Side-chain substitutions in a minibinder against a DUF3885 protein

The target was a DUF3885 domain-containing protein from Pseudomonadota, and the sequence used may represent a single domain of it.

Target sequence: MDFKRITHELTGAGPYRHALFYTFPGGLRFELSEGDSPLDLMLTALHRATVIARDVFGTQDRVLVHMQRFVGASGFELRETLRELRLAGIAVPKVRAIWREADSDTDASDIGSWINCAFEVPAAKLQNLLWCALATDLSTVCPNPQCRVYLIQPASGILLHPYDDRGMDVICRDSTRLRPLYEKHHAWLLDYDRDAMERTFNPAC

Starting sequence of the 83-residue helical minibinder: GVEELSEDIKRLIEELEGKDVGIELTKQDKQEVKTFYDFFMEFLPHFKNEEMRQMIKNLISKYPVFQKSKKLKKVFEDAFDKV

Predicted starting complex, target first:
């Protein structure tokens, strides 16, 4: 399985990073949590993200995961990320793709690069992966691997990116495949971007 | 039904404030308890993954409302372990 090729072909525009809703047309952006308490934020986000992700992956035995971590010259950050993933019940399997990409924003004085790892896990680990993505900005939540997590369904081309406890991007080259999510979870669409999504899915206006 | 379960948590909060321990629960403390109770009753029984169950228990143990009341903490931990 060529996981790197699959990730690069998913959007039709090559490799992807964060802020997918603003980078690719016809996507969805969900508000995963509201409120003031870290407990409310994490638990609400885990609930909403799980519901949406199960609608995408529901009958599948496996989930394709793409993880990204920025590392300095030594790469010690990757070891910490892998340890935290394992504490969350995620072991990177022997069958995986690993590749490095330079940071396009780095000048010559800032040595670092993005480590990419793509692999499949059993669908039973879906919620463990969501935990890892949602914990990023919640310093009291552990395990916390401090990495970007993308969840991919290759057959449909749907990609989920829970980028933190506040939100999740969902993209697909064929935006009509996102209409069931738009309609079913309309109440969870991020208010700031709701008009843009309504123009996509209700174009008669 | 669901309204009865919500009333059980309201009764527990009132018992904690008035009767046995003199605990001052703020409005935010009560909201956190309600939020967790609603999460537990609706969502948590669907997690059969042992790692997730342990991570959620650890998360709960870190919040001040559960540190203020060991009785409240024990009620949720006992119910959680039976799911």

The site on the target included a helical stretch bearing L39, D40, M42, L43, L46 and H47, further helical positions at A88, A124, Q127, N128 and W131, and a loop running from T140 to P143. It thus offered both nonpolar surface and hydrogen-bonding partners.

All structures and effects described here were computed from models of the interface, not measured. Each mutant was made from and compared with the parent sequence, meaning the best design up to that point.

1. The binder substitution M52->N was predicted to impair binding severely. In helix 4, M52 had rested against the target's L46, Q127, N128 and W131, whereas the mutant could not be placed reliably. Asparagine is shorter and more polar than methionine, and probably could not fill that space.

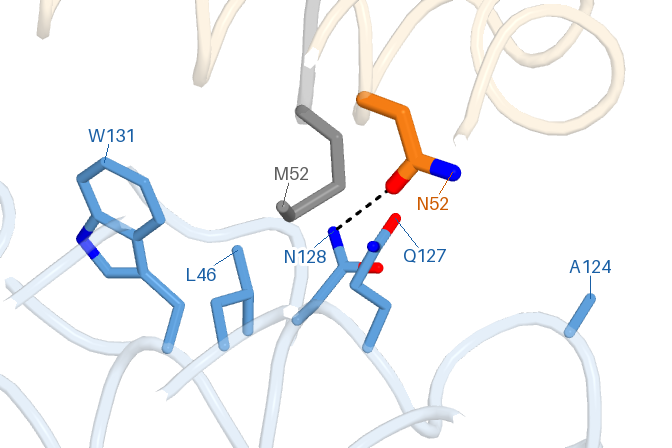
M52->N is shown near target L46, Q127, N128 and W131, with the old side chain gray, the new one orange and target residues blue. Throughout, dashed lines are the polar contacts of just the one model drawn; a bond that most other predictions lack is treated as absent in the text.

2. The N49->Q mutant was predicted to bind far more weakly. From a binder loop, N49 had hydrogen-bonded to target N128 and the backbone of A124. No dependable arrangement emerged with glutamine, which has the same amide on a longer stem, suggesting that reach mattered as well as chemistry.

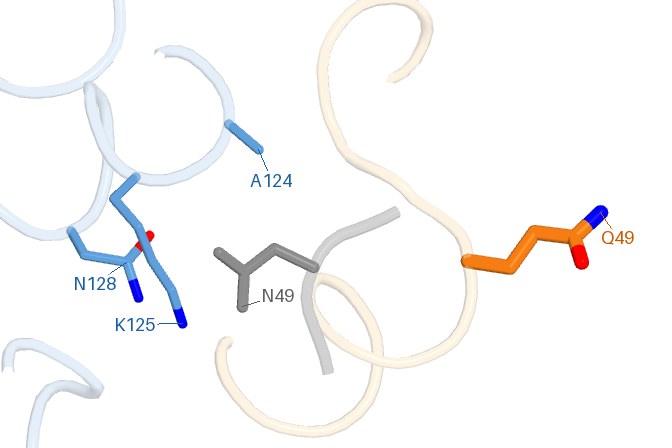
N49->Q is overlaid on the parent's pose beside target A124, K125 and N128.

3. At the same loop position, N49->Y was computed to be highly unfavorable. The binder's placement became uncertain. Tyrosine can form hydrogen bonds, but its hydroxyl sits beyond a bulky ring and was presumably unable to reproduce those made by asparagine.

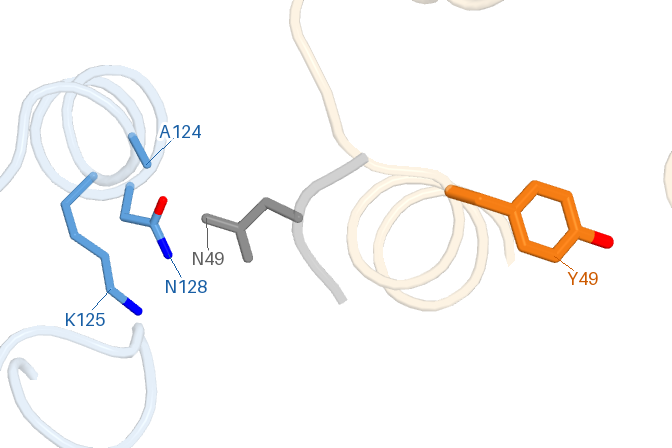
N49->Y is laid onto the parent's pose near target A124, K125 and N128.

4. In helix 2, F39->Q was predicted to impair binding. The phenylalanine ring had lain against target L43, and the mutant gave no trustworthy complex. A polar amide was likely a poorer partner for leucine, whose side chain offers no hydrogen bonds.

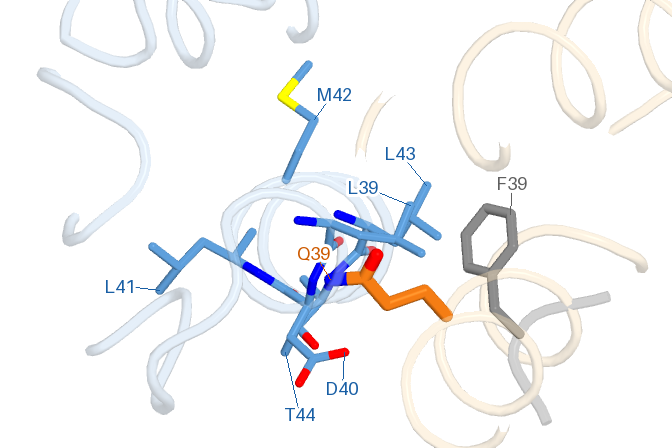
F39->Q is superimposed on the parent's pose alongside target residues L39 through T44.

5. The mutant carrying L59->K in helix 4 was predicted to bind much worse. L59 had nestled among the target's L39, M42, L43 and W131. The lysine's contacts could not be established, but burying a charge among such nonpolar neighbors is generally costly.

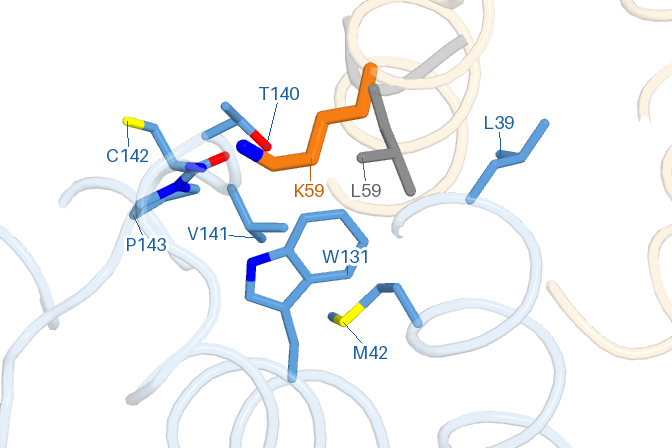
L59->K is overlaid on the parent's pose with target L39, M42, W131 and T140 through P143.

6. Back in the binder loop, N49->E was predicted to be very harmful, and the starting design remained the parent sequence. The model did not settle on a binding position. Glutamate is longer than asparagine and, when charged, cannot donate a side-chain hydrogen bond. Together with the glutamine and tyrosine mutants, this suggested a need for a compact polar group beside target N128.

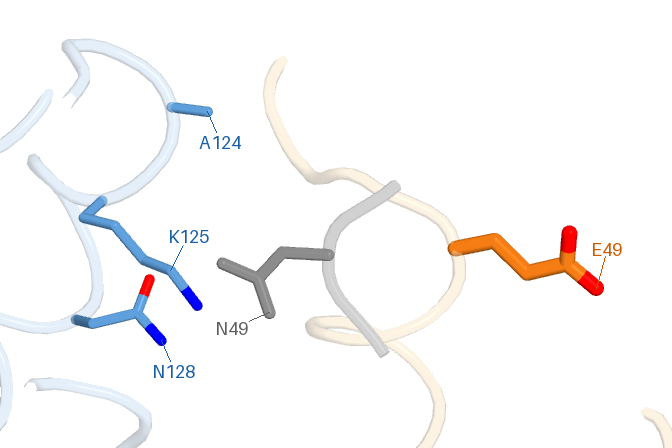
N49->E is placed on the parent's pose next to target A124, K125 and N128.

7. The paired substitutions F43->G, in a loop, and L59->Y, in helix 4, were predicted to leave binding about the same and were not kept. F43 had leaned on target H47 and T50, while glycine only grazed H47. Y59 retained leucine's contacts with target M42 and W131, but exchanged L39 and L43 for V141 and a hydrogen bond to the P38 backbone. Binder E32, E42 and H46 also gained contacts. A large aromatic residue therefore seemed tolerable at 59, although one substitution could have offset the other.

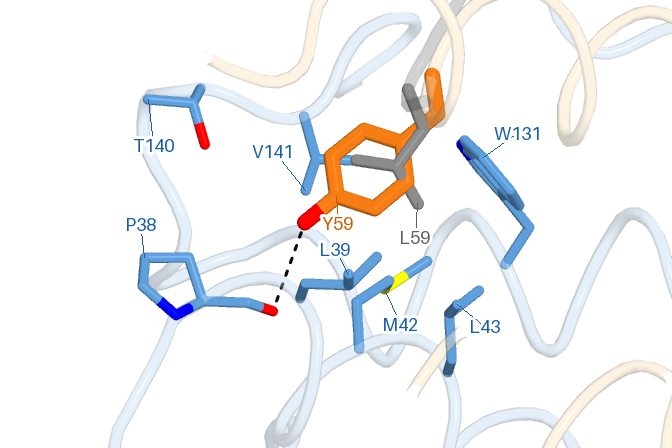
L59->Y is shown among target P38, L39, M42, L43, W131 and V141.

8. Together, H46->I in helix 3 and E51->T in helix 4 were predicted to improve binding, and this mutant became the parent sequence. H46 had scarcely reached target R54, whereas isoleucine settled against Q127. E51 had contacted target G89 and formed a salt bridge with K125, while threonine lay against A88. Binder E32, F39 and F43 gained contacts, although N49 lost its bond to target A124 and M52 lost contact with W131. Better packing may have outweighed these losses, but neither substitution could be credited alone.

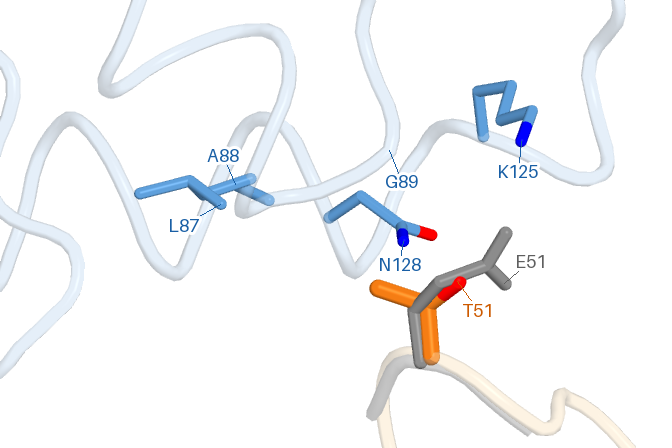
E51->T is shown beside target A88, G89, K125 and N128.

9. The loop mutant Y63->I was predicted to bind more weakly. Tyrosine had covered target P38 and L39, while isoleucine reached only L39. Elsewhere, binder F43 lost contact with target R54. These losses may have contributed, as may the fit of a branched side chain in this loop, but they did not establish a need for a ring.

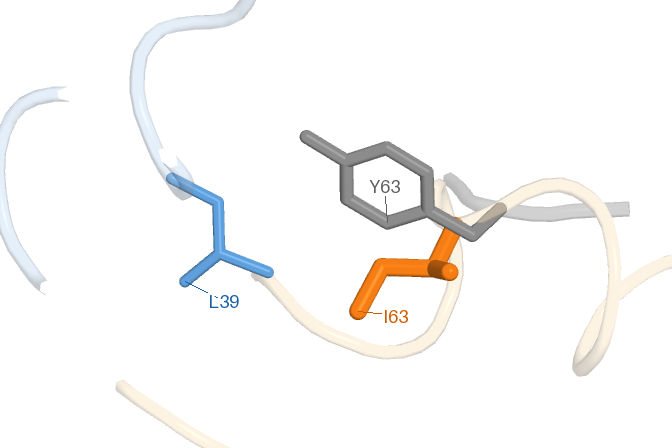
Y63->I is shown at target L39, with the old binder laid onto the new pose.

10. The loop substitution F43->N was computed to be favorable and was carried forward. Phenylalanine had spread across target H47, T50, V51 and R54. Asparagine engaged only H47, but hydrogen-bonded to it as well as resting against it. A directed polar interaction apparently suited this partly polar surface better than broad coverage, even though binder E32 lost a hydrogen bond to target S37.

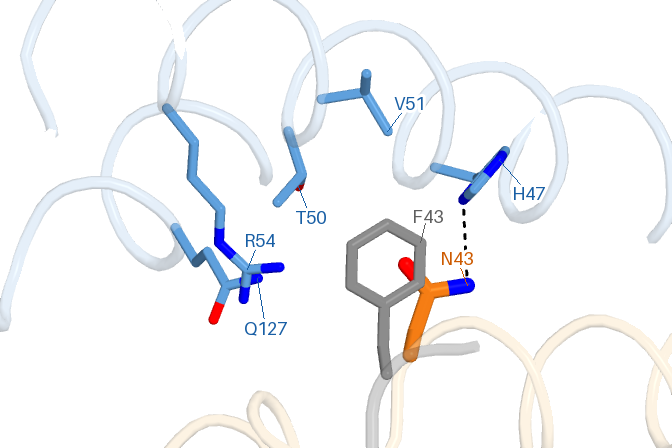
F43->N is shown with target H47, T50, V51 and R54.

11. In helix 3, I46->Q was predicted to be harmful. Isoleucine had lain against target Q127, and glutamine kept that contact while adding R54, so the contacts alone did not explain the result. One possibility was that a flexible, polar side chain cost more to immobilize and withdraw from water.

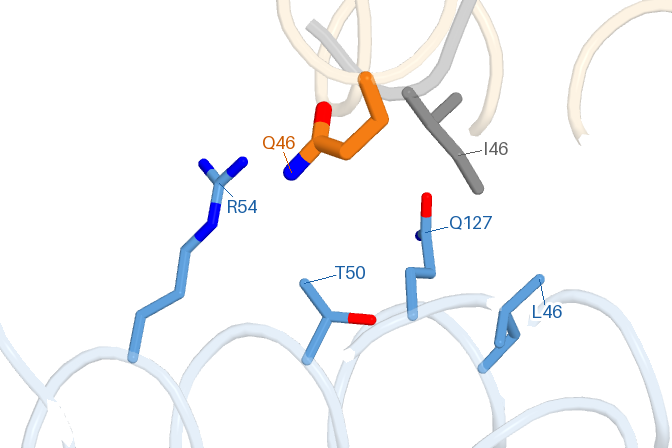
I46->Q is shown near target L46, T50, R54 and Q127.

12. With M55->K in helix 4, the design was predicted to bind far more weakly. Methionine had fitted against target A88, W131 and P143, and the mutant's orientation was unresolved. Lysine is similarly long and flexible, so its charged tip was the likely problem on this nonpolar patch.

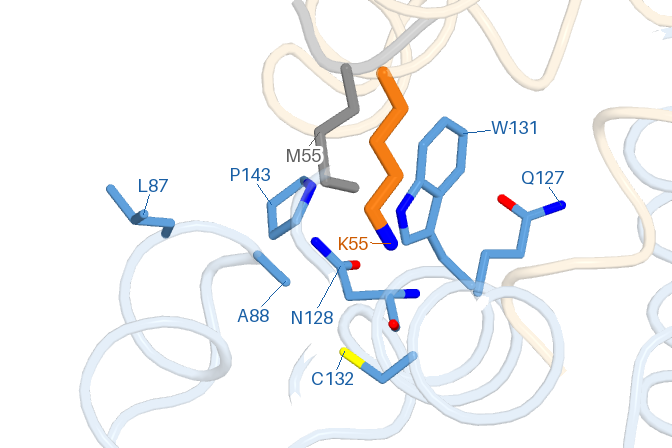
M55->K is overlaid on the parent's pose among target A88, W131 and P143.

13. One helical turn along, L59->S was computed to be strongly unfavorable. In this parent sequence, leucine had pressed against target L39 and W131, whereas serine only brushed W131 and C142. Serine added no charge, so the loss of nonpolar bulk was probably enough to cause the damage. That reading also fitted the apparent tolerance of tyrosine in mutant 7.

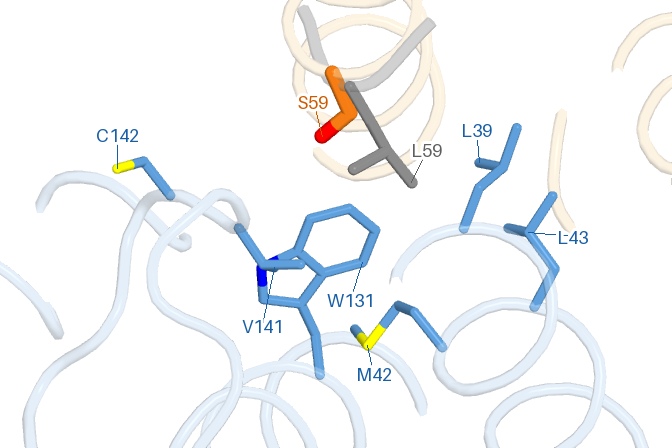
L59->S is shown among target L39, M42, L43, W131 and C142.

14. The F36->L mutant, altered in helix 2, was predicted to bind more tightly and became the parent sequence. Both side chains contacted target L43. The differences lay elsewhere: binder E32 gained packing and a hydrogen bond with target S37, and binder L59 reached target V141. The smaller leucine may have let its neighbors settle while preserving the hydrophobic contact.

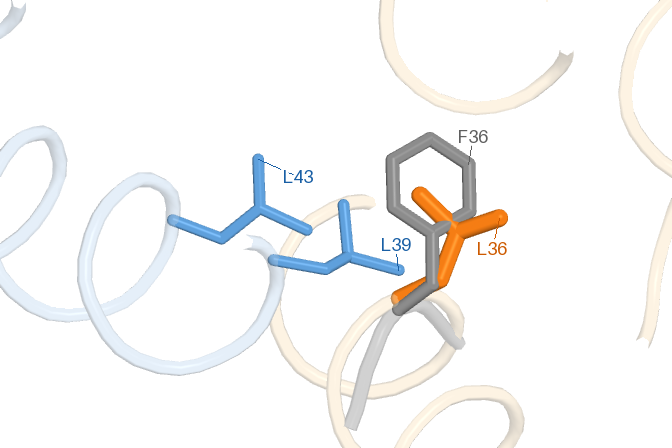
F36->L is shown next to target L39 and L43.

15. The loop substitution Y63->S was predicted to be helpful and was retained. Tyrosine had contacted target P38 and L39 and hydrogen-bonded to T140 and the L39 backbone, while serine hardly met L39. Binder Q28 gained a hydrogen bond to target D40, and T35 shifted from target L43 to L39. Against that, binder E32 approached the like charge of D40, and L59 lost target V141. Removing the ring perhaps let helix 2 seat better, which the bulkier isoleucine, tried in an earlier parent sequence, may not have allowed.

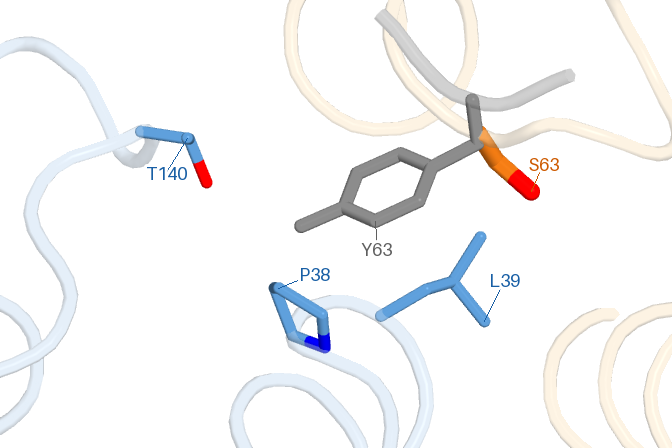
Y63->S is shown beside target P38, L39 and T140.

16. Combining F40->Y in helix 2 with K62->Q in helix 4 was predicted to be harmless but of no clear benefit, so the parent sequence stood. Neither residue at binder position 40 made lasting contact with the target. Glutamine preserved lysine's hydrogen bond to the target T140 backbone, while binder L36 lost contact with target L43. A positive charge at 62 thus appeared dispensable, at least in this pairing.

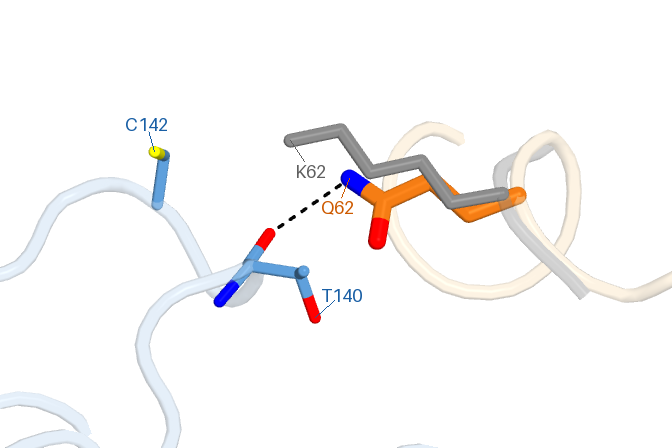
K62->Q is shown near target T140 and C142.

17. In helix 2, L36->Q was predicted to impair binding greatly. Leucine had sat against target L43, but glutamine lay against L39 instead. Binder Q28 lost its bond to target D40, and T35 and F39 lost contact with target L39 and H47, respectively. Gains at binder N49 and M52 evidently did not compensate, suggesting that a nonpolar residue at 36 helped hold helix 2 in place.

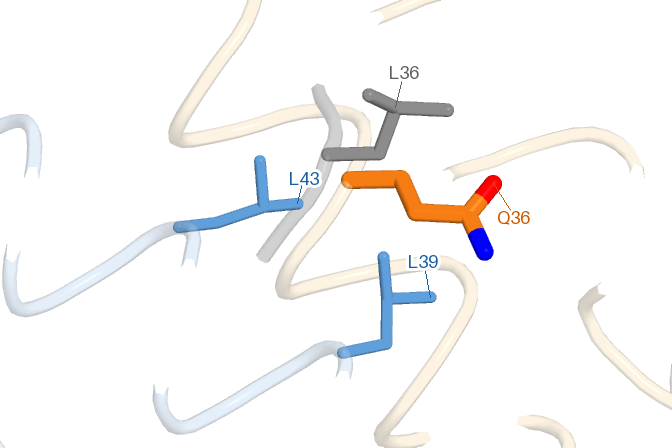
L36->Q is shown with target L39 and L43.

18. The L36->K mutant was predicted to bind much worse. Lysine kept leucine's contact with target L43 and added a salt bridge to D40. However, binder Q28 lost its own bond to D40, and E32 lost its interactions with target S37. The salt bridge probably could not repay both those losses and the cost of bringing a charge beside nonpolar surface.

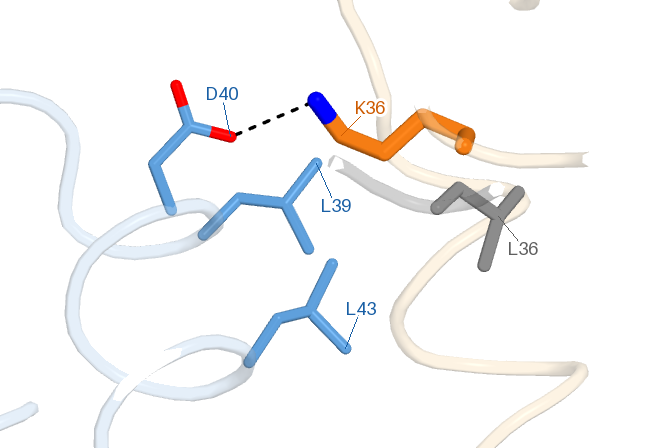
L36->K is shown beside target L39, D40 and L43.

The best design overall was mutant 15, which carried F36->L, F43->N, H46->I, E51->T and Y63->S. Its interface was modelled with confidence, and it was predicted to bind far better than the starting design.

Final sequence: GVEELSEDIKRLIEELEGKDVGIELTKQDKQEVKTLYDFFMENLPIFKNETMRQMIKNLISKSPVFQKSKKLKKVFEDAFDKV

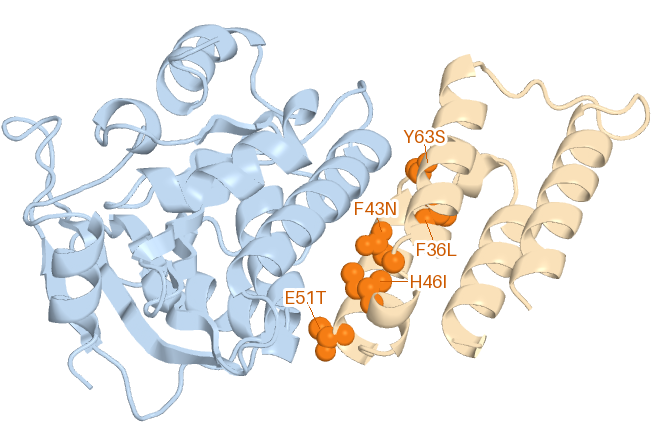
The whole final complex is shown with the target pale blue, the binder pale orange and side chains that differ from the start as orange spheres.

Overall, the predictions favored a hydrophobic core in which binder M52, M55 and L59 gathered around target W131, while L36 and F39 covered target L43. They favored methionine at 52 and 55, a substantial, largely nonpolar residue at 59 and phenylalanine at 39. Leucine was preferred to phenylalanine at 36, and isoleucine to glutamine at 46. Threonine at 51 was supported only in combination with I46.

Around that core, the predictions favored short polar side chains on the binder: N49 bonding to target N128, N43 bonding to target H47, and a small serine at 63. Either lysine or glutamine at 62 could reach the target T140 backbone. They argued against longer or bulkier replacements for N49 and against charged or strongly polar residues in the core, even where a salt bridge formed. Extra contacts at one position did not ensure better predicted binding, which seemed to depend on matching each side chain's size and polarity to its patch without disturbing its neighbors.